Substitutions in a minibinder against a bacterial DUF2591 domain-containing protein

The binder covers a patch of strands and loops on a bacterial DUF2591 domain-containing protein, where acidic side chains lie among aromatic and a few basic ones. All structures and binding effects described here are computed, not measured.

Target sequence: MGWEMHITRAESWSESETQPIGSEEWVQRVNQDEELAFDRRNGEFYALWKGQETCWLEWRDGEIYSKSPAEPLYCKMLEIAATLKAQVRDDDDRLYLLPGDLLNPSWATPEAKPSLMQKITGFFKK

Starting binder: VELLERLVERALRATLYYRYVYYAYVDNPNATIAERRYWRRRFKRAVRTYNRVRRALRAARRQ

The binder has 63 residues. Its first helix meets the target's N-terminus, and its second lies across the acidic and aromatic groups. Each round makes one substitution in the running best, initially the starting binder.

Round 1 substitutes R to K at position 37, in the second helix, and predicted target engagement falls. Arginine forms a salt bridge with the target's E58 while lying against the like-charged R60. Lysine loses the bridge but stays beside R60, probably keeping the repulsion without the compensation.

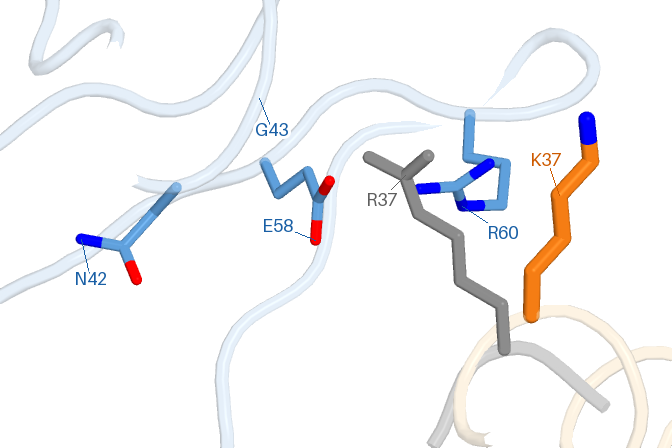
R to K at position 37 near the target's E58 and R60, with the old side chain gray, the new one orange and target residues blue. Each close-up shows one of several predicted models, with close polar atoms joined by dashes; the text counts only contacts that most of the models share.

With F to W at position 43, also in the second helix, the binder is predicted to grip better. Phenylalanine rests against the target's W13 and D91. Tryptophan does too and also reaches E4, suggesting that the larger ring fills the site more fully. The substitution is carried forward.

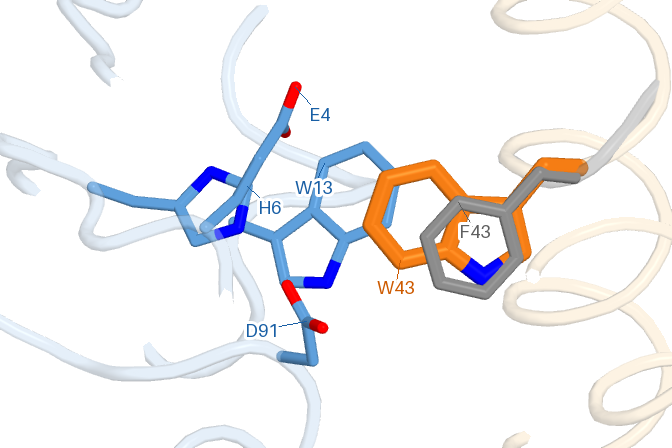
F to W at position 43, with the target's E4, H6, W13 and D91.

The variant with R to H at position 37 is modelled as a stronger binder and becomes the running best. Histidine trades the salt bridge for hydrogen bonds and packing with the target's E58 and R60. Being mostly neutral, it plausibly suits this mixed-charge pair better than arginine or lysine. The binder's R36 also picks up a salt bridge to E58.

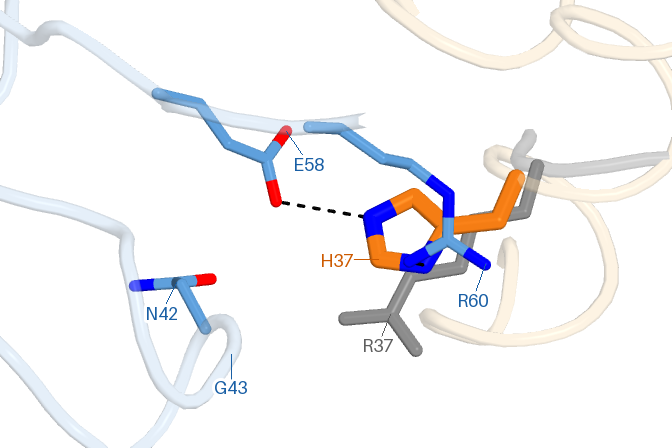
R to H at position 37, with the target's N42, G43, E58 and R60.

For predicted binding, K to R at position 44, in the second helix, is inconsequential. Either residue lies against the target's W13 and S14 and pairs with E17 and D61. Arginine's added packing on D61 brings no evident benefit, so lysine stays.

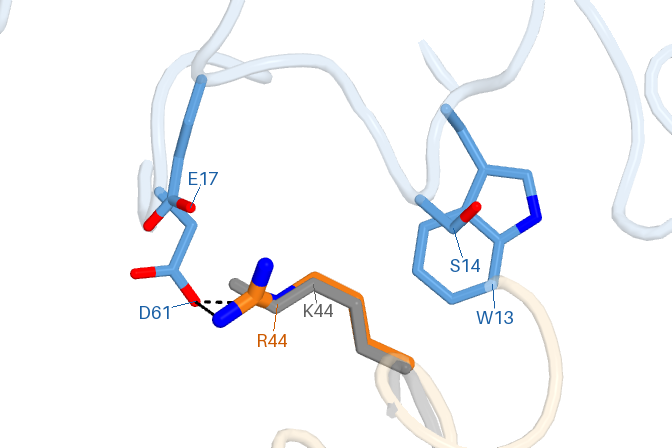
K to R at position 44, with the target's W13, S14, E17 and D61.

Versus the running best, R to H at position 55, late in the second helix, probably gives an equally good binder. Arginine's salt bridge to the target's E15 disappears, and histidine finds no lasting partner. The binder's R52 takes over E15, which may offset the loss. Arginine is retained.

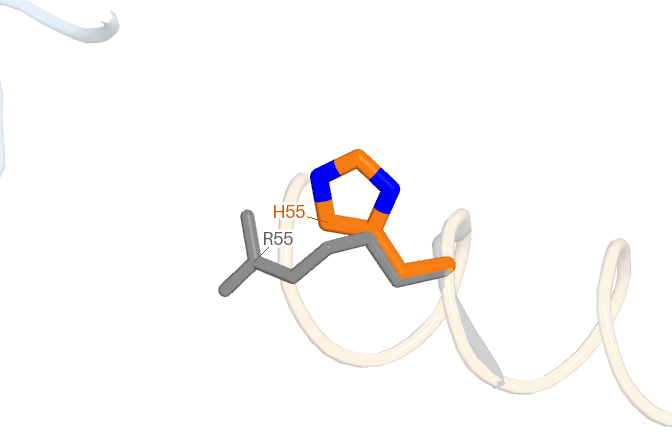
R to H at position 55, with the old binder laid onto the new pose and no target residue close enough to draw.

After R to S at position 40, in the second helix, computed affinity is far lower. Arginine forms salt bridges with the target's E4 and E63 and lies against Y65. Serine, short and uncharged, gives all this up for a hydrogen bond to the target's R60, apparently a poor exchange.

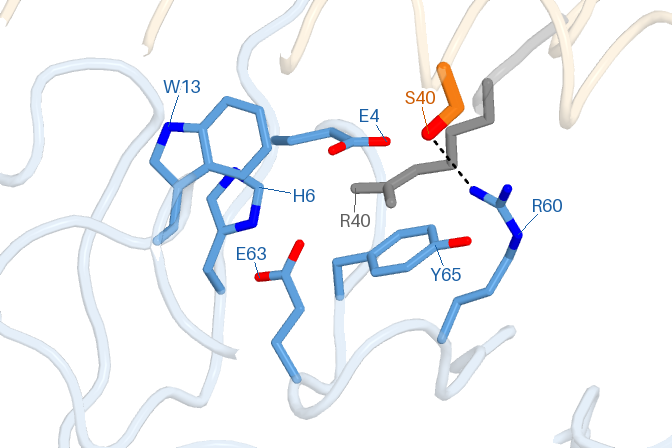
R to S at position 40, with the target's E4, W13, R60, E63 and Y65.

The next round tries R to H at position 40, and predicted engagement is reduced. Histidine keeps the packing on the target's Y65 and hydrogen-bonds to E4, but makes no salt bridges. This partial replacement may explain why it costs less than serine. Arginine stays.

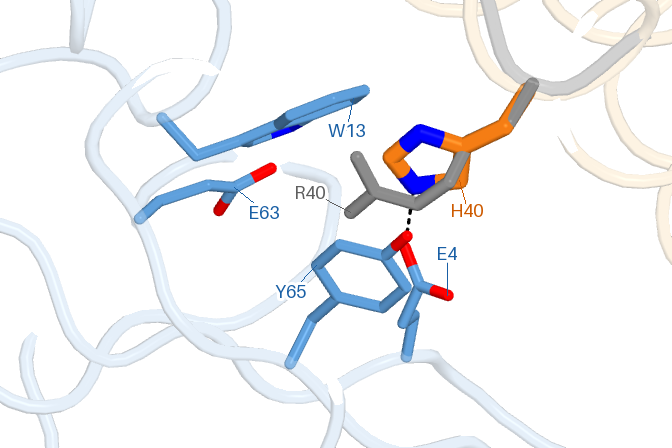
R to H at position 40, with the old binder laid onto the new pose, near the target's E4, E63 and Y65.

With K to N at position 44, the modelled grip is about the same. Asparagine still touches the target's W13 and S14 but gives up lysine's salt bridges to E17 and D61, which therefore seem dispensable. The running best is unchanged.

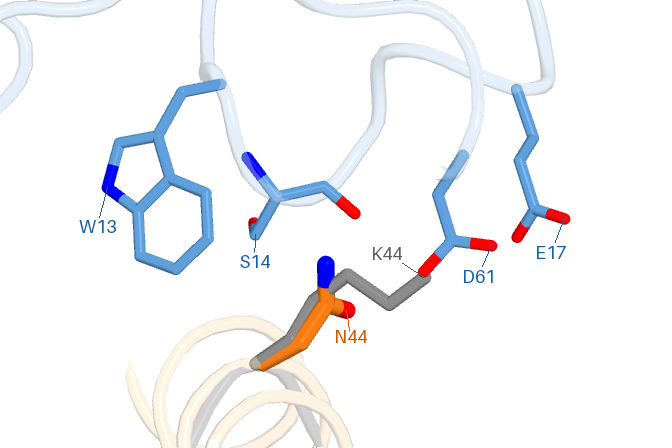
K to N at position 44, with the target's W13, S14, E17 and D61.

Modelled in complex with the target, the variant with R to Y at position 55 seems no different as a binder and is not kept. Like histidine, tyrosine makes no stable contact, and the binder's R52 again replaces arginine 55 as the partner of the target's E15.

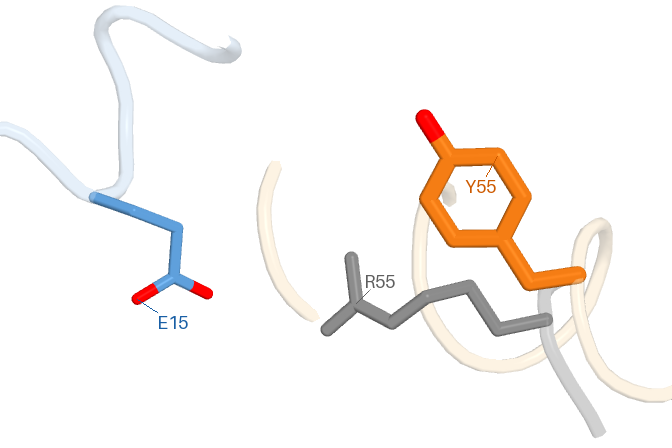
R to Y at position 55, with the target's E15.

Substituting R to Y at position 36, in the second helix, is predicted to be very harmful. Arginine hydrogen-bonds to the backbone of the target's N42 and pairs with E58. Tyrosine only grazes W56, E58 and Y65, and the binder's H37 loses its packing on E58. The site appears to need arginine's charge and reach, so it stays.

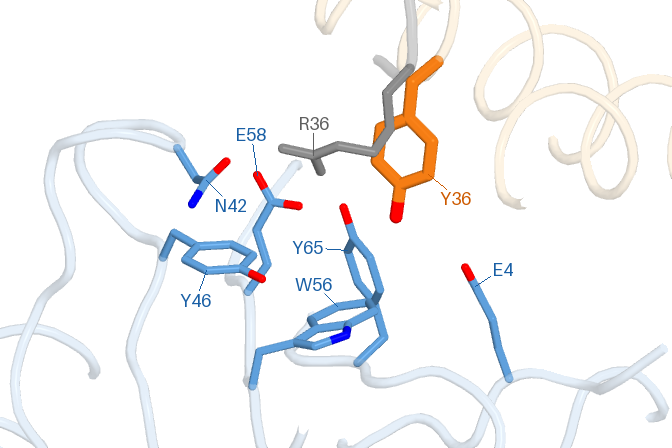
R to Y at position 36, with the target's N42, W56, E58 and Y65.

Against the running best, Y to F at position 23, in the first helix, is predicted to give the stronger binder, and it is carried forward. The ring still sits against the target's G2, W3, E4 and K67, but the hydrogen bonds to D91 and the E4 backbone are gone. The binder's R19 trades a salt bridge with D91 for a hydrogen bond to the G2 backbone. These contacts do not clearly explain the gain, though the hydroxyl may have been costly to bury.

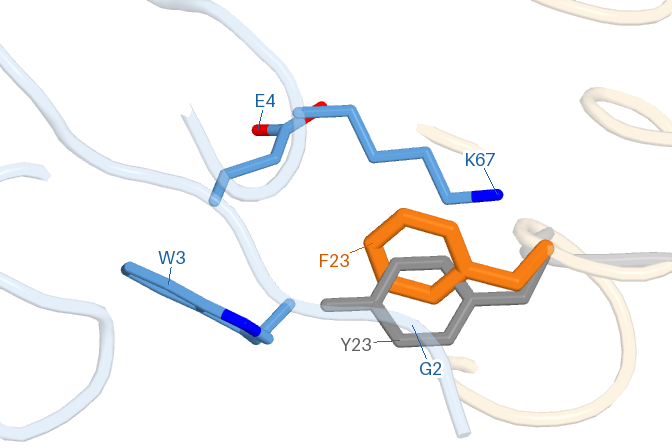
Y to F at position 23, with the old binder laid onto the new pose, near the target's G2, W3, E4 and K67.

When K to R at position 44 is tried on this new running best, computed affinity is about the same. Arginine keeps lysine's contacts and adds packing on the target's D61 and a hydrogen bond to the S14 backbone, with no evident return. Lysine remains.

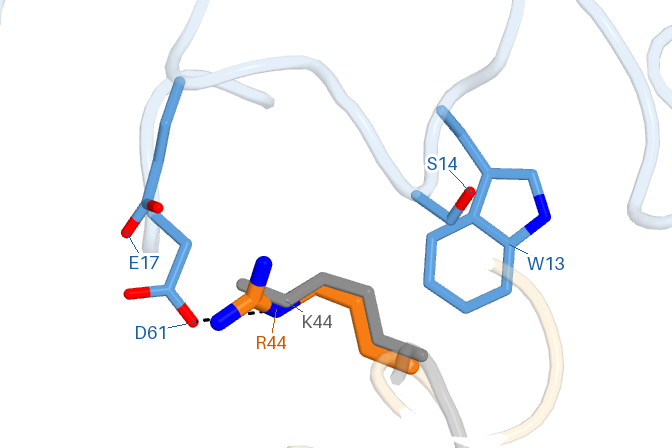
K to R at position 44 in the F23 binder, with the target's W13, S14, E17 and D61.

K to I at position 44 leaves predicted engagement comparable and is not adopted. Isoleucine cannot pair with the target's E17 or D61 but still rests on W13 and S14, again suggesting that charge matters little here.

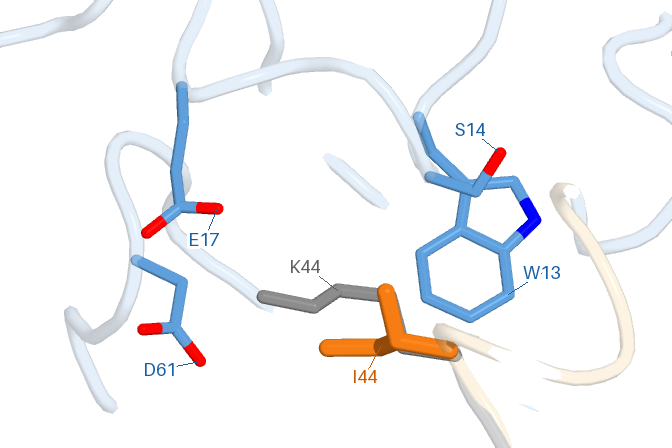
K to I at position 44, with the target's W13, S14, E17 and D61.

With R to K at position 19, in the first helix, the binder is expected to grip about as well. Both residues touch the target's M1. Lysine exchanges the hydrogen bond to the G2 backbone for a salt bridge with D91, seemingly an even trade, and arginine stays.

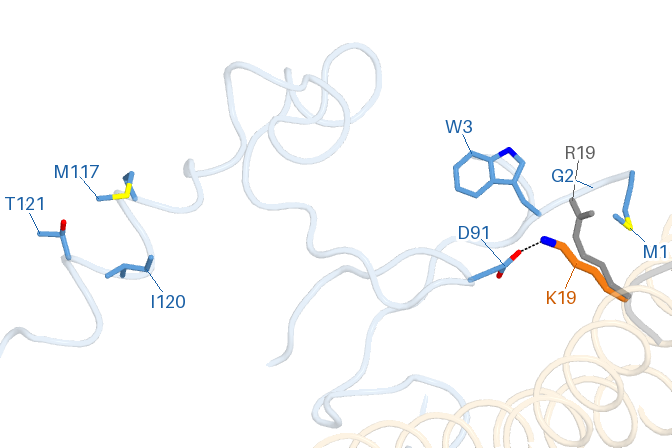
R to K at position 19, with the target's M1, G2, W3 and D91.

The variant with W to F at position 43 is modelled as a weaker binder. The smaller ring keeps the target's W13 and D91 but no longer reaches E4. This mirrors round 2 and supports the idea that the extra ring surface matters, so tryptophan is retained.

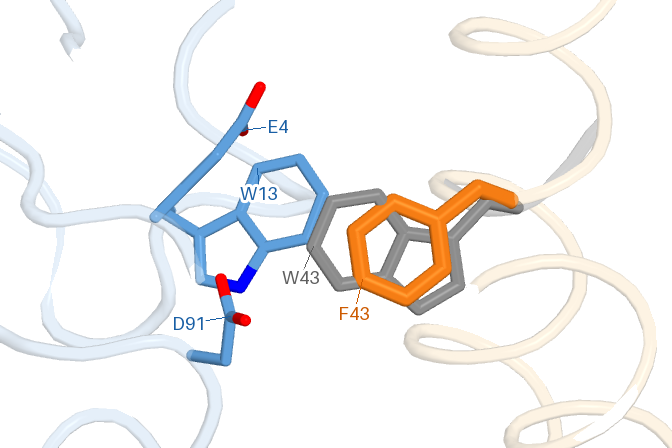
W to F at position 43, with the target's E4, W13 and D91.

For predicted binding, K to H at position 44 makes little difference, and lysine is kept. Histidine drops the salt bridges, stays against the target's W13 and S14, and hydrogen-bonds to the S14 backbone. Every residue tried here preserves that packing, which may be all the site requires.

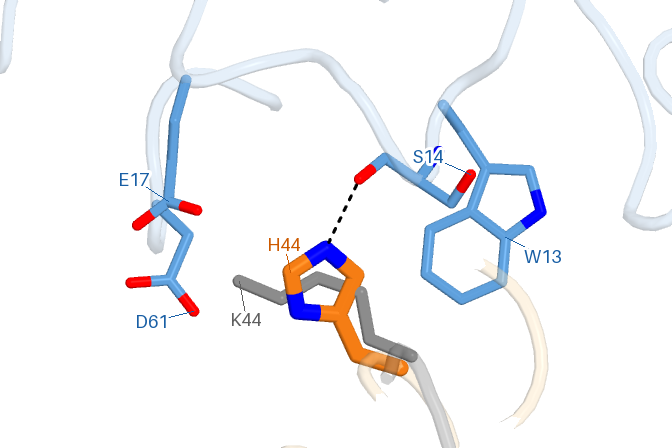
K to H at position 44, with the target's W13, S14, E17 and D61.

L to N at position 16, in the first helix, is predicted to bind about as well as the running best and is not kept. Leucine touches I120 and F123 in the target's C-terminal helix, whereas asparagine holds no contact. This hydrophobic patch apparently contributes little.

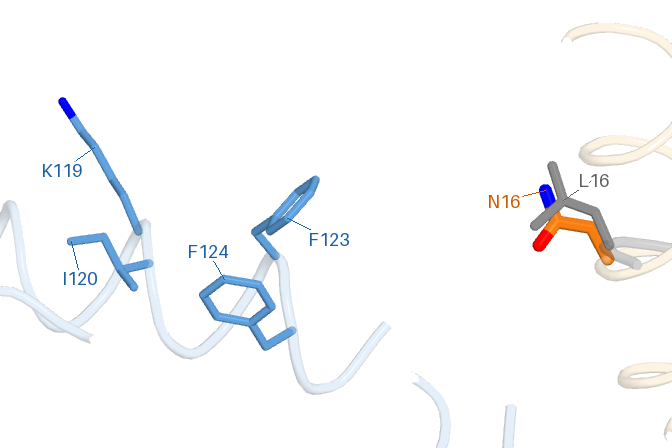
L to N at position 16, with the target's K119, I120, F123 and F124.

With L to D at position 16, computed affinity is likewise about the same. Aspartate also loses the target's I120 and F123, and even its negative charge carries no clear penalty. Leucine stays.

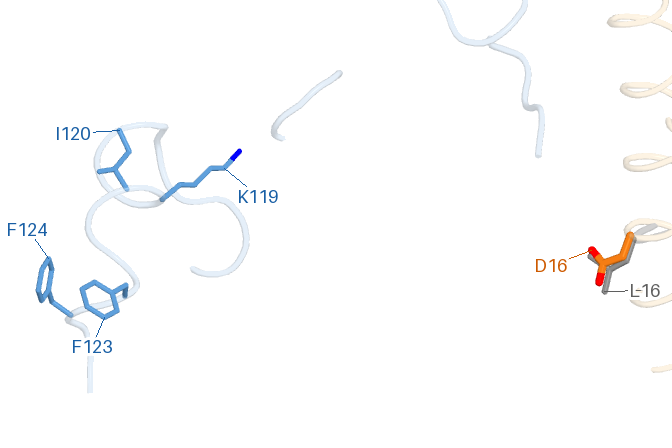
L to D at position 16, with the target's K119, I120, F123 and F124.

The best design overall carries Y to F at position 23, R to H at position 37 and F to W at position 43. It is predicted to bind far better than the starting binder, with a confidently modelled interface.

Final binder: VELLERLVERALRATLYYRYVYFAYVDNPNATIAERHYWRRRWKRAVRTYNRVRRALRAARRQ

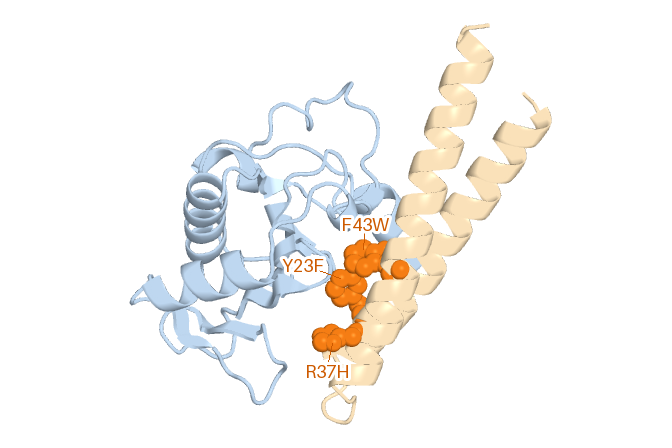
The final complex, with the target pale blue, the binder pale orange and the side chains that differ from the start as orange spheres.

The predictions favor an interface carried by binder positions 23, 36, 37, 40 and 43. Long, positive arginines suit position 36, facing the target's N42 and E58, and position 40, facing E4, E63 and Y65. Position 37 prefers histidine, which can hydrogen-bond to E58 and R60 without bringing a full positive charge. Position 43 favors tryptophan spanning the target's E4, W13 and D91, and position 23 favors phenylalanine over tyrosine against the target's N-terminus.

Binder positions 16, 19, 44 and 55 tolerate the substitutions tried, so a visible contact need not add predicted affinity. The choices to avoid are serine or histidine at position 40, tyrosine at 36, lysine at 37 and the smaller phenylalanine ring at 43.